# Editing a nanobody against a Serratia YmgB/AriR family protein

The target was a biofilm development regulator of the YmgB/AriR family, from Serratia.

Target sequence: MNKRENIAIEISNYFSDTGITLKNEFELLGLIVAEMSQQDSPLSKKAIILKIYKRLEAEKKEELLFQYRKLLAFFL

Starting nanobody, numbered sequentially along the chain: QVQLVESGGRLVQTGGSLRLSCAASGDTDSILIVGWFRQAPGKEREFVAAIRWSTGRTYYADSVAGRFTISRDNAKNTVALQMNSLKPEDTAIYYCAAFSKLSEDWYYVYWGQGTQVTVSS

All structures and binding effects here were computed, not measured.

## Y107L

The binder's Y107, in CDR3, made a backbone-to-backbone hydrogen bond with target L43 and rested against target K45, I48 and F75. The computed result for Y107L was much weaker binding to the target.

The design could not be placed reliably, and the starting nanobody remained the running best. Leucine is hydrophobic but shorter than tyrosine and not flat, so it probably could not fill the ring's space.

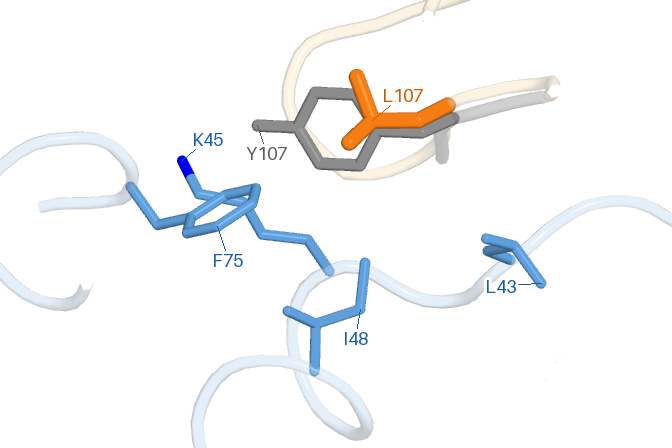
Y107L laid onto the earlier pose, with the old side chain gray, the new one orange, and target L43, K45, I48 and F75 blue. In every panel, a dashed line is a polar contact in that particular model; the description keeps to bonds found in a majority of the models.

## F99Y

F99, also in CDR3, sat among target L29, V33, I48 and F75. Per the model, adding a hydroxyl through F99Y probably lowered affinity for the target.

No trustworthy binding mode emerged, and the edit was dropped. All four neighbors are nonpolar, so the hydroxyl may have had to shed water without finding a hydrogen-bond partner.

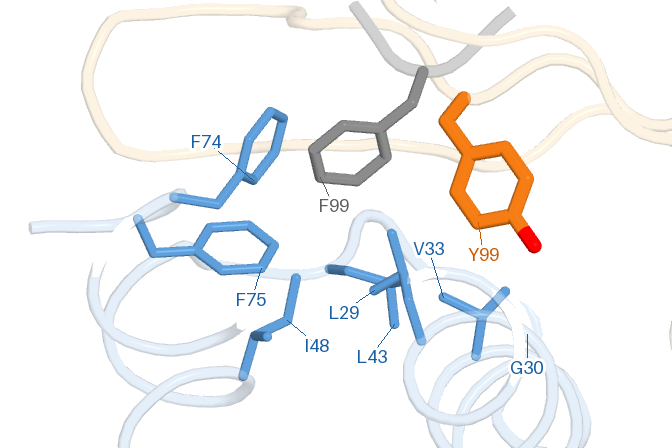
F99Y among target L29, G30, V33, L43, I48, F74 and F75.

## L32W/W106V

L32 in CDR1 had no consistent target contact, while W106 in CDR3 covered the target's P42, L43 and S44 loop. L32W/W106V was predicted to make the nanobody a far looser binder than the running best.

Its placement was uncertain, and neither edit was kept. A small valine would plausibly leave the loop uncovered, although the added bulk at binder position 32 could also have been responsible.

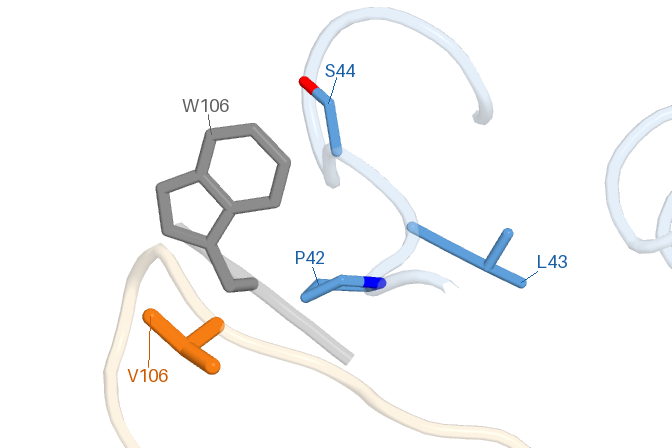
W106V laid onto the earlier pose, beside target P42, L43 and S44.

## Y108Q

Y108 in CDR3 hydrogen-bonded to target D40 and lay along target D40, S41 and P42. Carrying Y108Q, the binder formed a modelled interaction stronger than that of the running best, and this design took its place.

The glutamine only grazed those three residues, so the contacts do not explain the gain. Possibly a smaller polar side chain was easier to accommodate beside this mostly polar stretch.

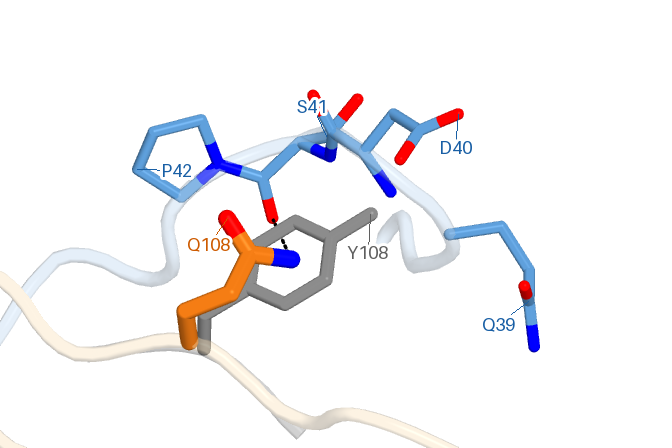
Y108Q beside target Q39, D40, S41 and P42.

## Y107F

In the new running best, Y107 touched target K45 and F75 and retained its backbone bond to target L43. Removing its hydroxyl with Y107F gave much weaker computed binding.

Phenylalanine kept those contacts and also reached target I48, while the binder's L32 lost touch with target F74. These small differences do not readily account for so large a drop, which may have depended on how the surrounding loop sat. Tyrosine stayed.

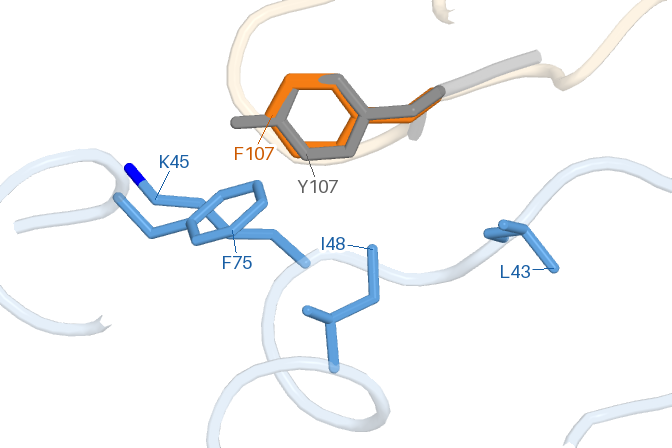
Y107F with target L43, K45, I48 and F75.

## F99L

The binder's F99 now contacted target L29, I48 and F75. According to the model, F99L probably lowered affinity sharply.

Leucine reached only target F75, and a new contact between the binder's Y107 and target I48 did not compensate. Taken with F99Y, this suggested that the site favored both the reach of a ring and a wholly nonpolar tip. F99 was retained.

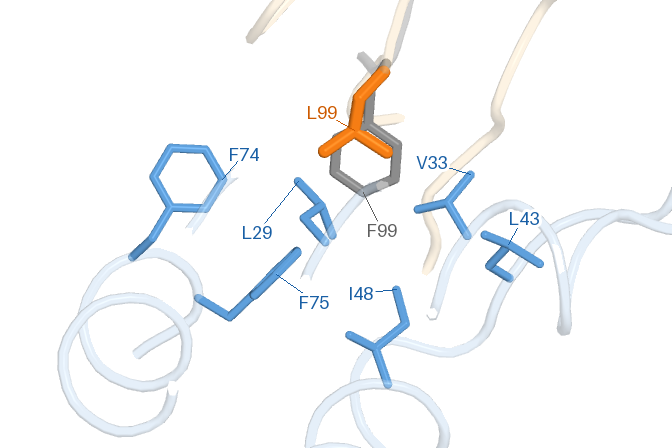
F99L among target L29, V33, L43, I48, F74 and F75.

## L32I

In the running best, the CDR1 residue L32 leaned on target F74. Swapping it for its isomer, L32I, likely made the nanobody a looser binder, going by the prediction.

Isoleucine still touched target F74, but the binder's neighboring I33 no longer did. Branching closer to the backbone may have nudged CDR1 out of position. The edit was set aside.

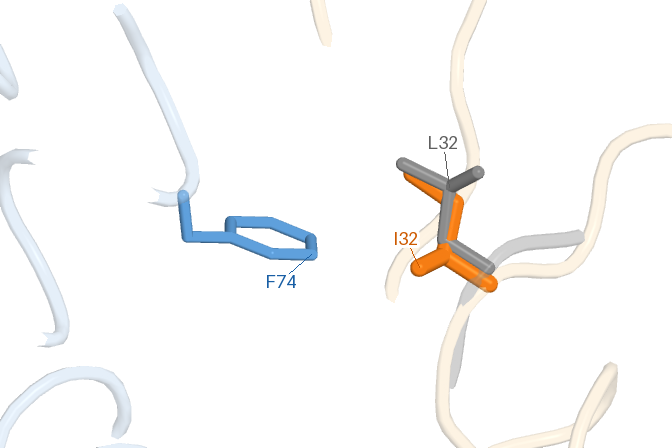
L32I next to target F74.

## I33P/Y59L

I33 in CDR1 contacted target F26 and F74, and Y59 in CDR2 lay across target N24, E25 and F26. With I33P/Y59L, the binder's predicted interaction was far weaker than that of the running best.

The binder shifted, leaving proline scarcely in contact with target F26 and leucine against target E27. Some contacts appeared elsewhere, but binder Y60 lost its backbone hydrogen bond to target N24, and binder D62 left target T21. Proline's backbone constraint or the missing tyrosine ring could have caused the move, and both edits were discarded.

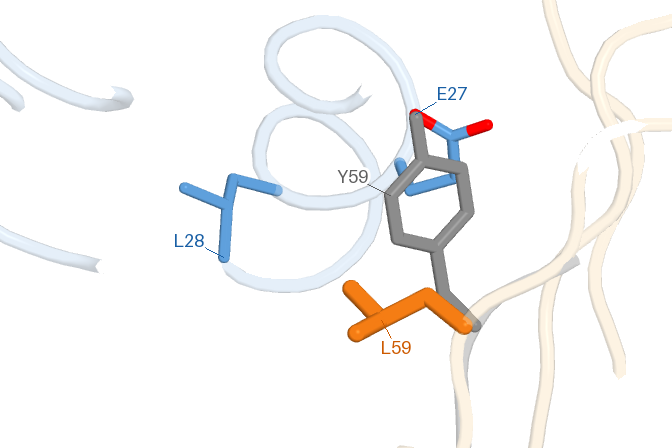
Y59L near target E27 and L28, with the old binder laid onto the new pose.

## R52I/F99Q

R52 in CDR2 rested on target F74, and F99 in CDR3 on target L29, I48 and F75. The calculation for R52I/F99Q gave much weaker binding to the target.

There was no dependable structure to inspect, and the pair was dropped. Putting a polar amide into a hydrophobic patch is a likely cost, though its share cannot be separated from that of R52I.

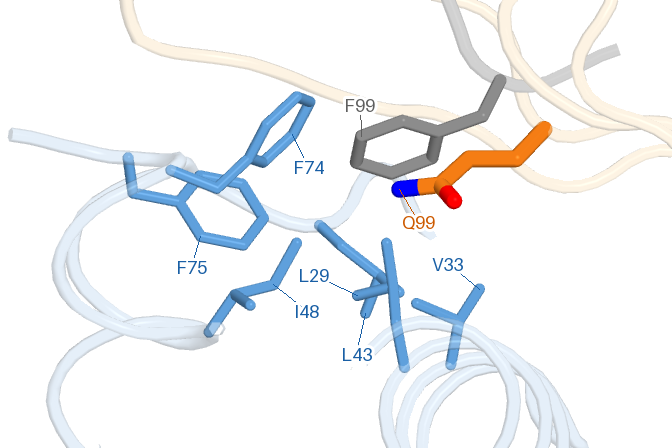
F99Q with target L29, V33, L43, I48, F74 and F75.

## Y59R

The binder's Y59 still spanned target N24, E25 and F26. Per the model, Y59R probably boosted affinity, and this design became the running best.

Arginine preserved all three contacts and added a salt bridge to target E25, while binder F47 and A50 gained contact with target F26. Its long stem can pack much as a ring does while delivering a charge at the tip. That benefit apparently outweighed its closeness to the target's positively charged K70.

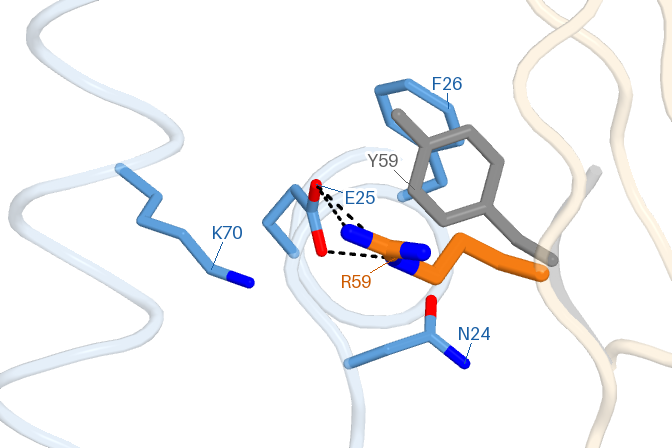
Y59R with target N24, E25, F26 and K70.

## R52F/W106L

The binder's R52 now touched target F26 and F74, and its W106 lay over target P42, L43 and S44. R52F/W106L was expected to make a far looser binder than the running best.

The model found no convincing placement, and neither edit was adopted. As in the W106V design, an aliphatic residue had replaced a broad ring, which hints at a need for aromatic surface there. Both designs carried a second edit, however.

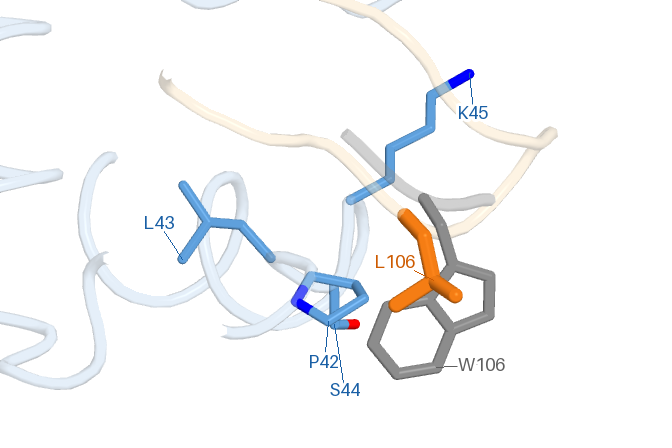
W106L laid onto the earlier pose, near target P42, L43, S44 and K45.

## I33L/L102F

I33 in CDR1 sat against target F26 and F74, and L102 in CDR3 touched target P42. Carrying I33L/L102F, the binder formed a stronger predicted interaction than the running best, so both edits were carried forward.

L33 kept both aromatic partners, whereas F102 had no lasting target contact. Binder F99 gained target V33 and binder V109 gained target L43, although binder Q108 lost a hydrogen bond to the backbone of target D40. The pair may have let the hydrophobic center settle more closely, but neither edit can be credited alone.

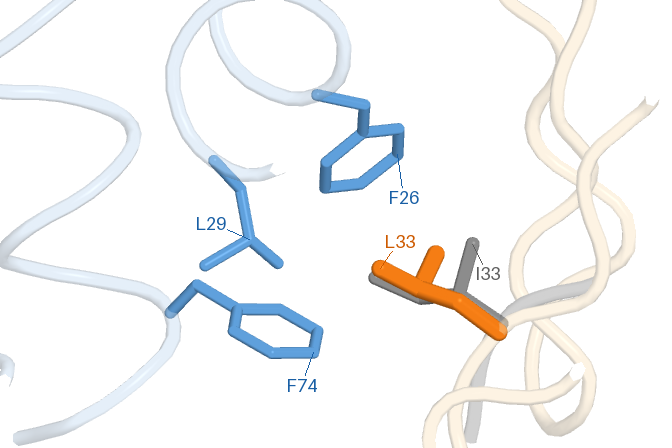
I33L with target F26, L29 and F74.

## D105S/Y107F

In CDR3, D105 and Y107 made backbone-to-backbone hydrogen bonds with target K45 and L43, respectively, and Y107 also touched target K45, I48 and F75. Computed binding for D105S/Y107F was much weaker.

The complex could not be modelled with confidence, and the running best stood. Y107F had already been costly alone in an earlier background, so this result said little about serine itself.

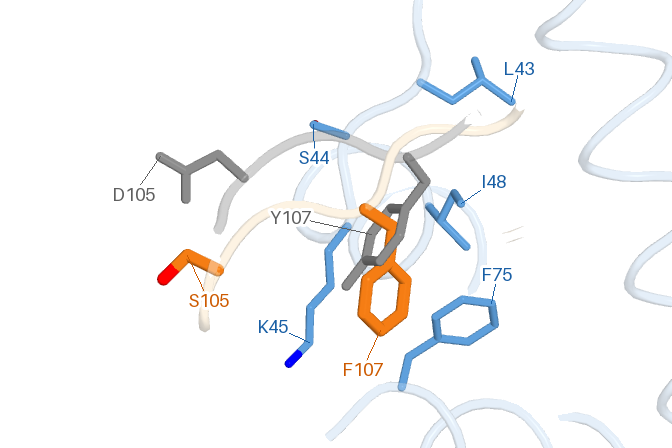
Y107F and D105S with target L43, S44, K45, I48 and F75.

## Q108N

By now the binder's Q108 only brushed target L43. In the model, shortening it by one carbon with Q108N probably left affinity about the same.

Asparagine made equally faint contact, and binder F47 picked up target N24. A position this peripheral could plausibly accept either amide. Glutamine stayed in the running best.

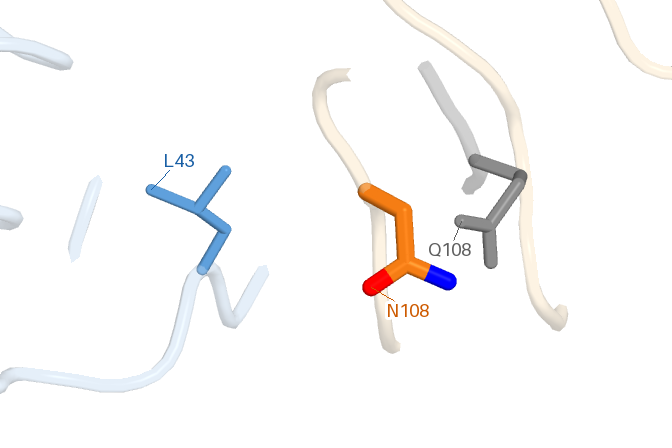
Q108N near target L43.

## W106Y/Y107F

The binder's W106 covered target P42, L43 and S44, while its Y107 bonded to the backbone of target L43 and met target K45, I48 and F75. W106Y/Y107F was predicted to leave the nanobody neither appreciably tighter nor looser.

Y106 touched target P42 and S44, F107 kept all of tyrosine's contacts, and binder V109 lost target L43. The hydroxyl at position 107 was therefore not always needed. The neighboring W106Y may have compensated, though the contacts do not show how, and the background had changed since Y107F was tried alone. The pair was not kept.

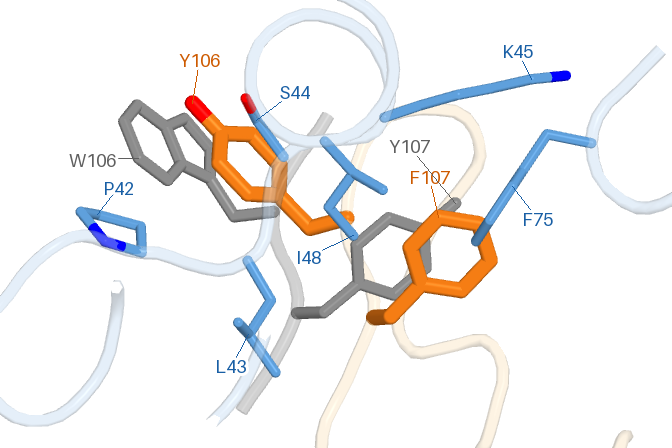
Y107F and W106Y with target P42, L43, S44, K45, I48 and F75.

## D105I

The binder's D105 engaged target K45 through a hydrogen bond between their backbones. With D105I, the modelled interaction was far weaker than that of the running best.

No reliable arrangement emerged, and aspartate was retained. A side chain can matter even when the contact runs through the backbone. Aspartate may have supported the loop's shape or complemented the nearby target lysine in a way that uncharged, branched isoleucine could not.

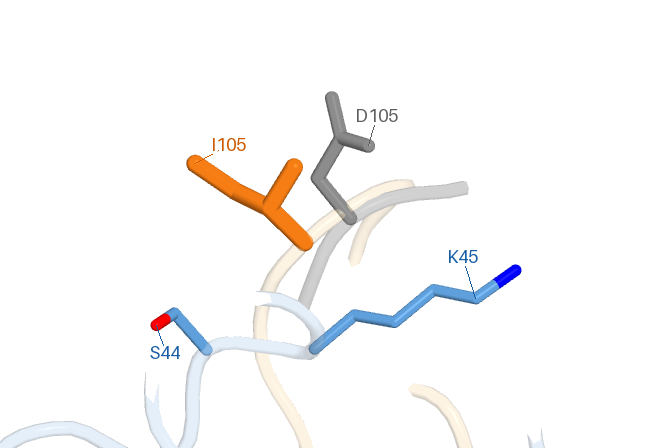
D105I laid onto the earlier pose, beside target S44 and K45.

## R52I/F99L

The binder's R52 contacted target F26 and F74, and its F99 reached target L29, V33, I48, F74 and F75. The computation for R52I/F99L showed much weaker binding.

The binder moved: I52 kept only target F26, L99 had no stable partner, and binder L33 and R59 lost their packing against target F74 and E25, respectively. New contacts with target G30 and S41 did not make up for this. F99L had been damaging alone and probably contributed again. Both edits were dropped.

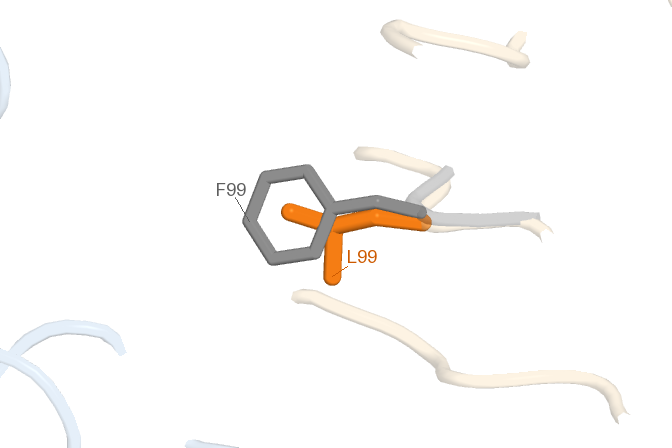
F99L with the old binder laid onto the new pose and no target residue close enough to draw.

## W106F/V109I

In CDR3, W106 lay on target P42, L43 and S44, and V109 touched target L43. Per the model, W106F/V109I probably made little difference to affinity.

F106 held target P42 and S44, and I109 reached target V33 as well as L43. Binder D62 gained a hydrogen bond to the backbone of target L22, but binder F99 lost target V33 and I48. The gains and losses may have cancelled, and the running best was unchanged.

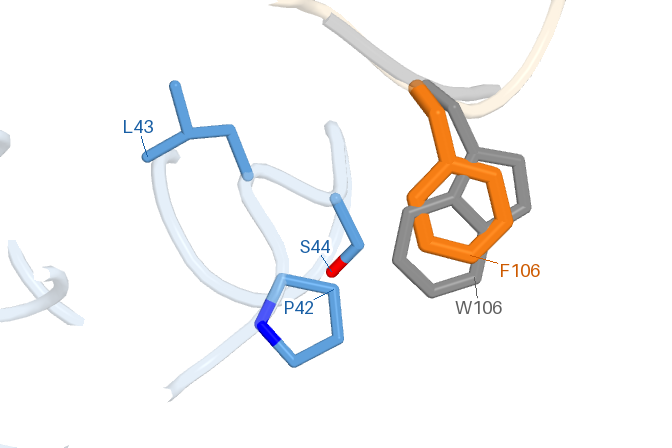
W106F beside target P42, L43 and S44.

## What this target wants from a binder

The best design overall carried I33L/Y59R/L102F/Y108Q. It was predicted to bind far better than the starting nanobody, with a confidently modelled interface.

Final sequence: QVQLVESGGRLVQTGGSLRLSCAASGDTDSILLVGWFRQAPGKEREFVAAIRWSTGRTRYADSVAGRFTISRDNAKNTVALQMNSLKPEDTAIYYCAAFSKFSEDWYQVYWGQGTQVTVSS

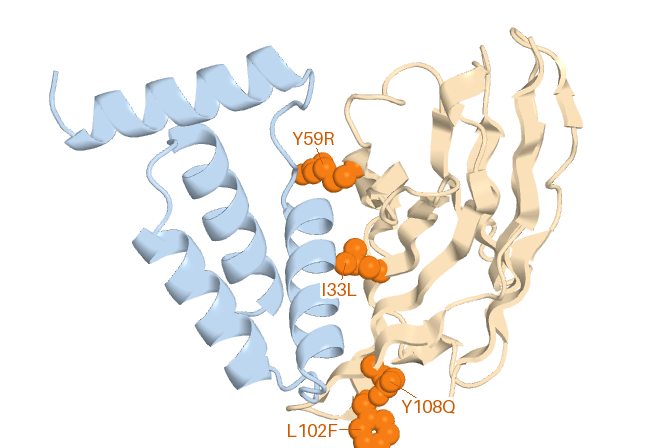
The whole final complex, with the target pale blue, the binder pale orange, and side chains that differ from the start as orange spheres.

The predictions favored an aromatic CDR3 against the target's hydrophobic helices. Binder position 99 did best as phenylalanine, facing target L29, V33, I48, F74 and F75. Position 107 was safest as tyrosine, since phenylalanine was tolerated only alongside W106Y. At position 106, designs with tryptophan, tyrosine or phenylalanine over the target's P42 loop fared similarly. Binder D105 and Y107 also tied CDR3 to the target backbone.

Around target F26 and F74, the model favored the binder's L32 and L33, the latter tested only with L102F. Binder R52 also packed there, and every paired edit replacing it fared badly. Arginine suited binder position 59, where it could pair with target E25, while a modest polar amide sufficed at position 108.

The predictions argued against shrinking or adding polarity to F99, putting leucine at 107, and putting isoleucine at 32 or 105. Less certainly, because the edits came in pairs, they also disfavored aliphatic residues at 106, proline at 33 and leucine at 59.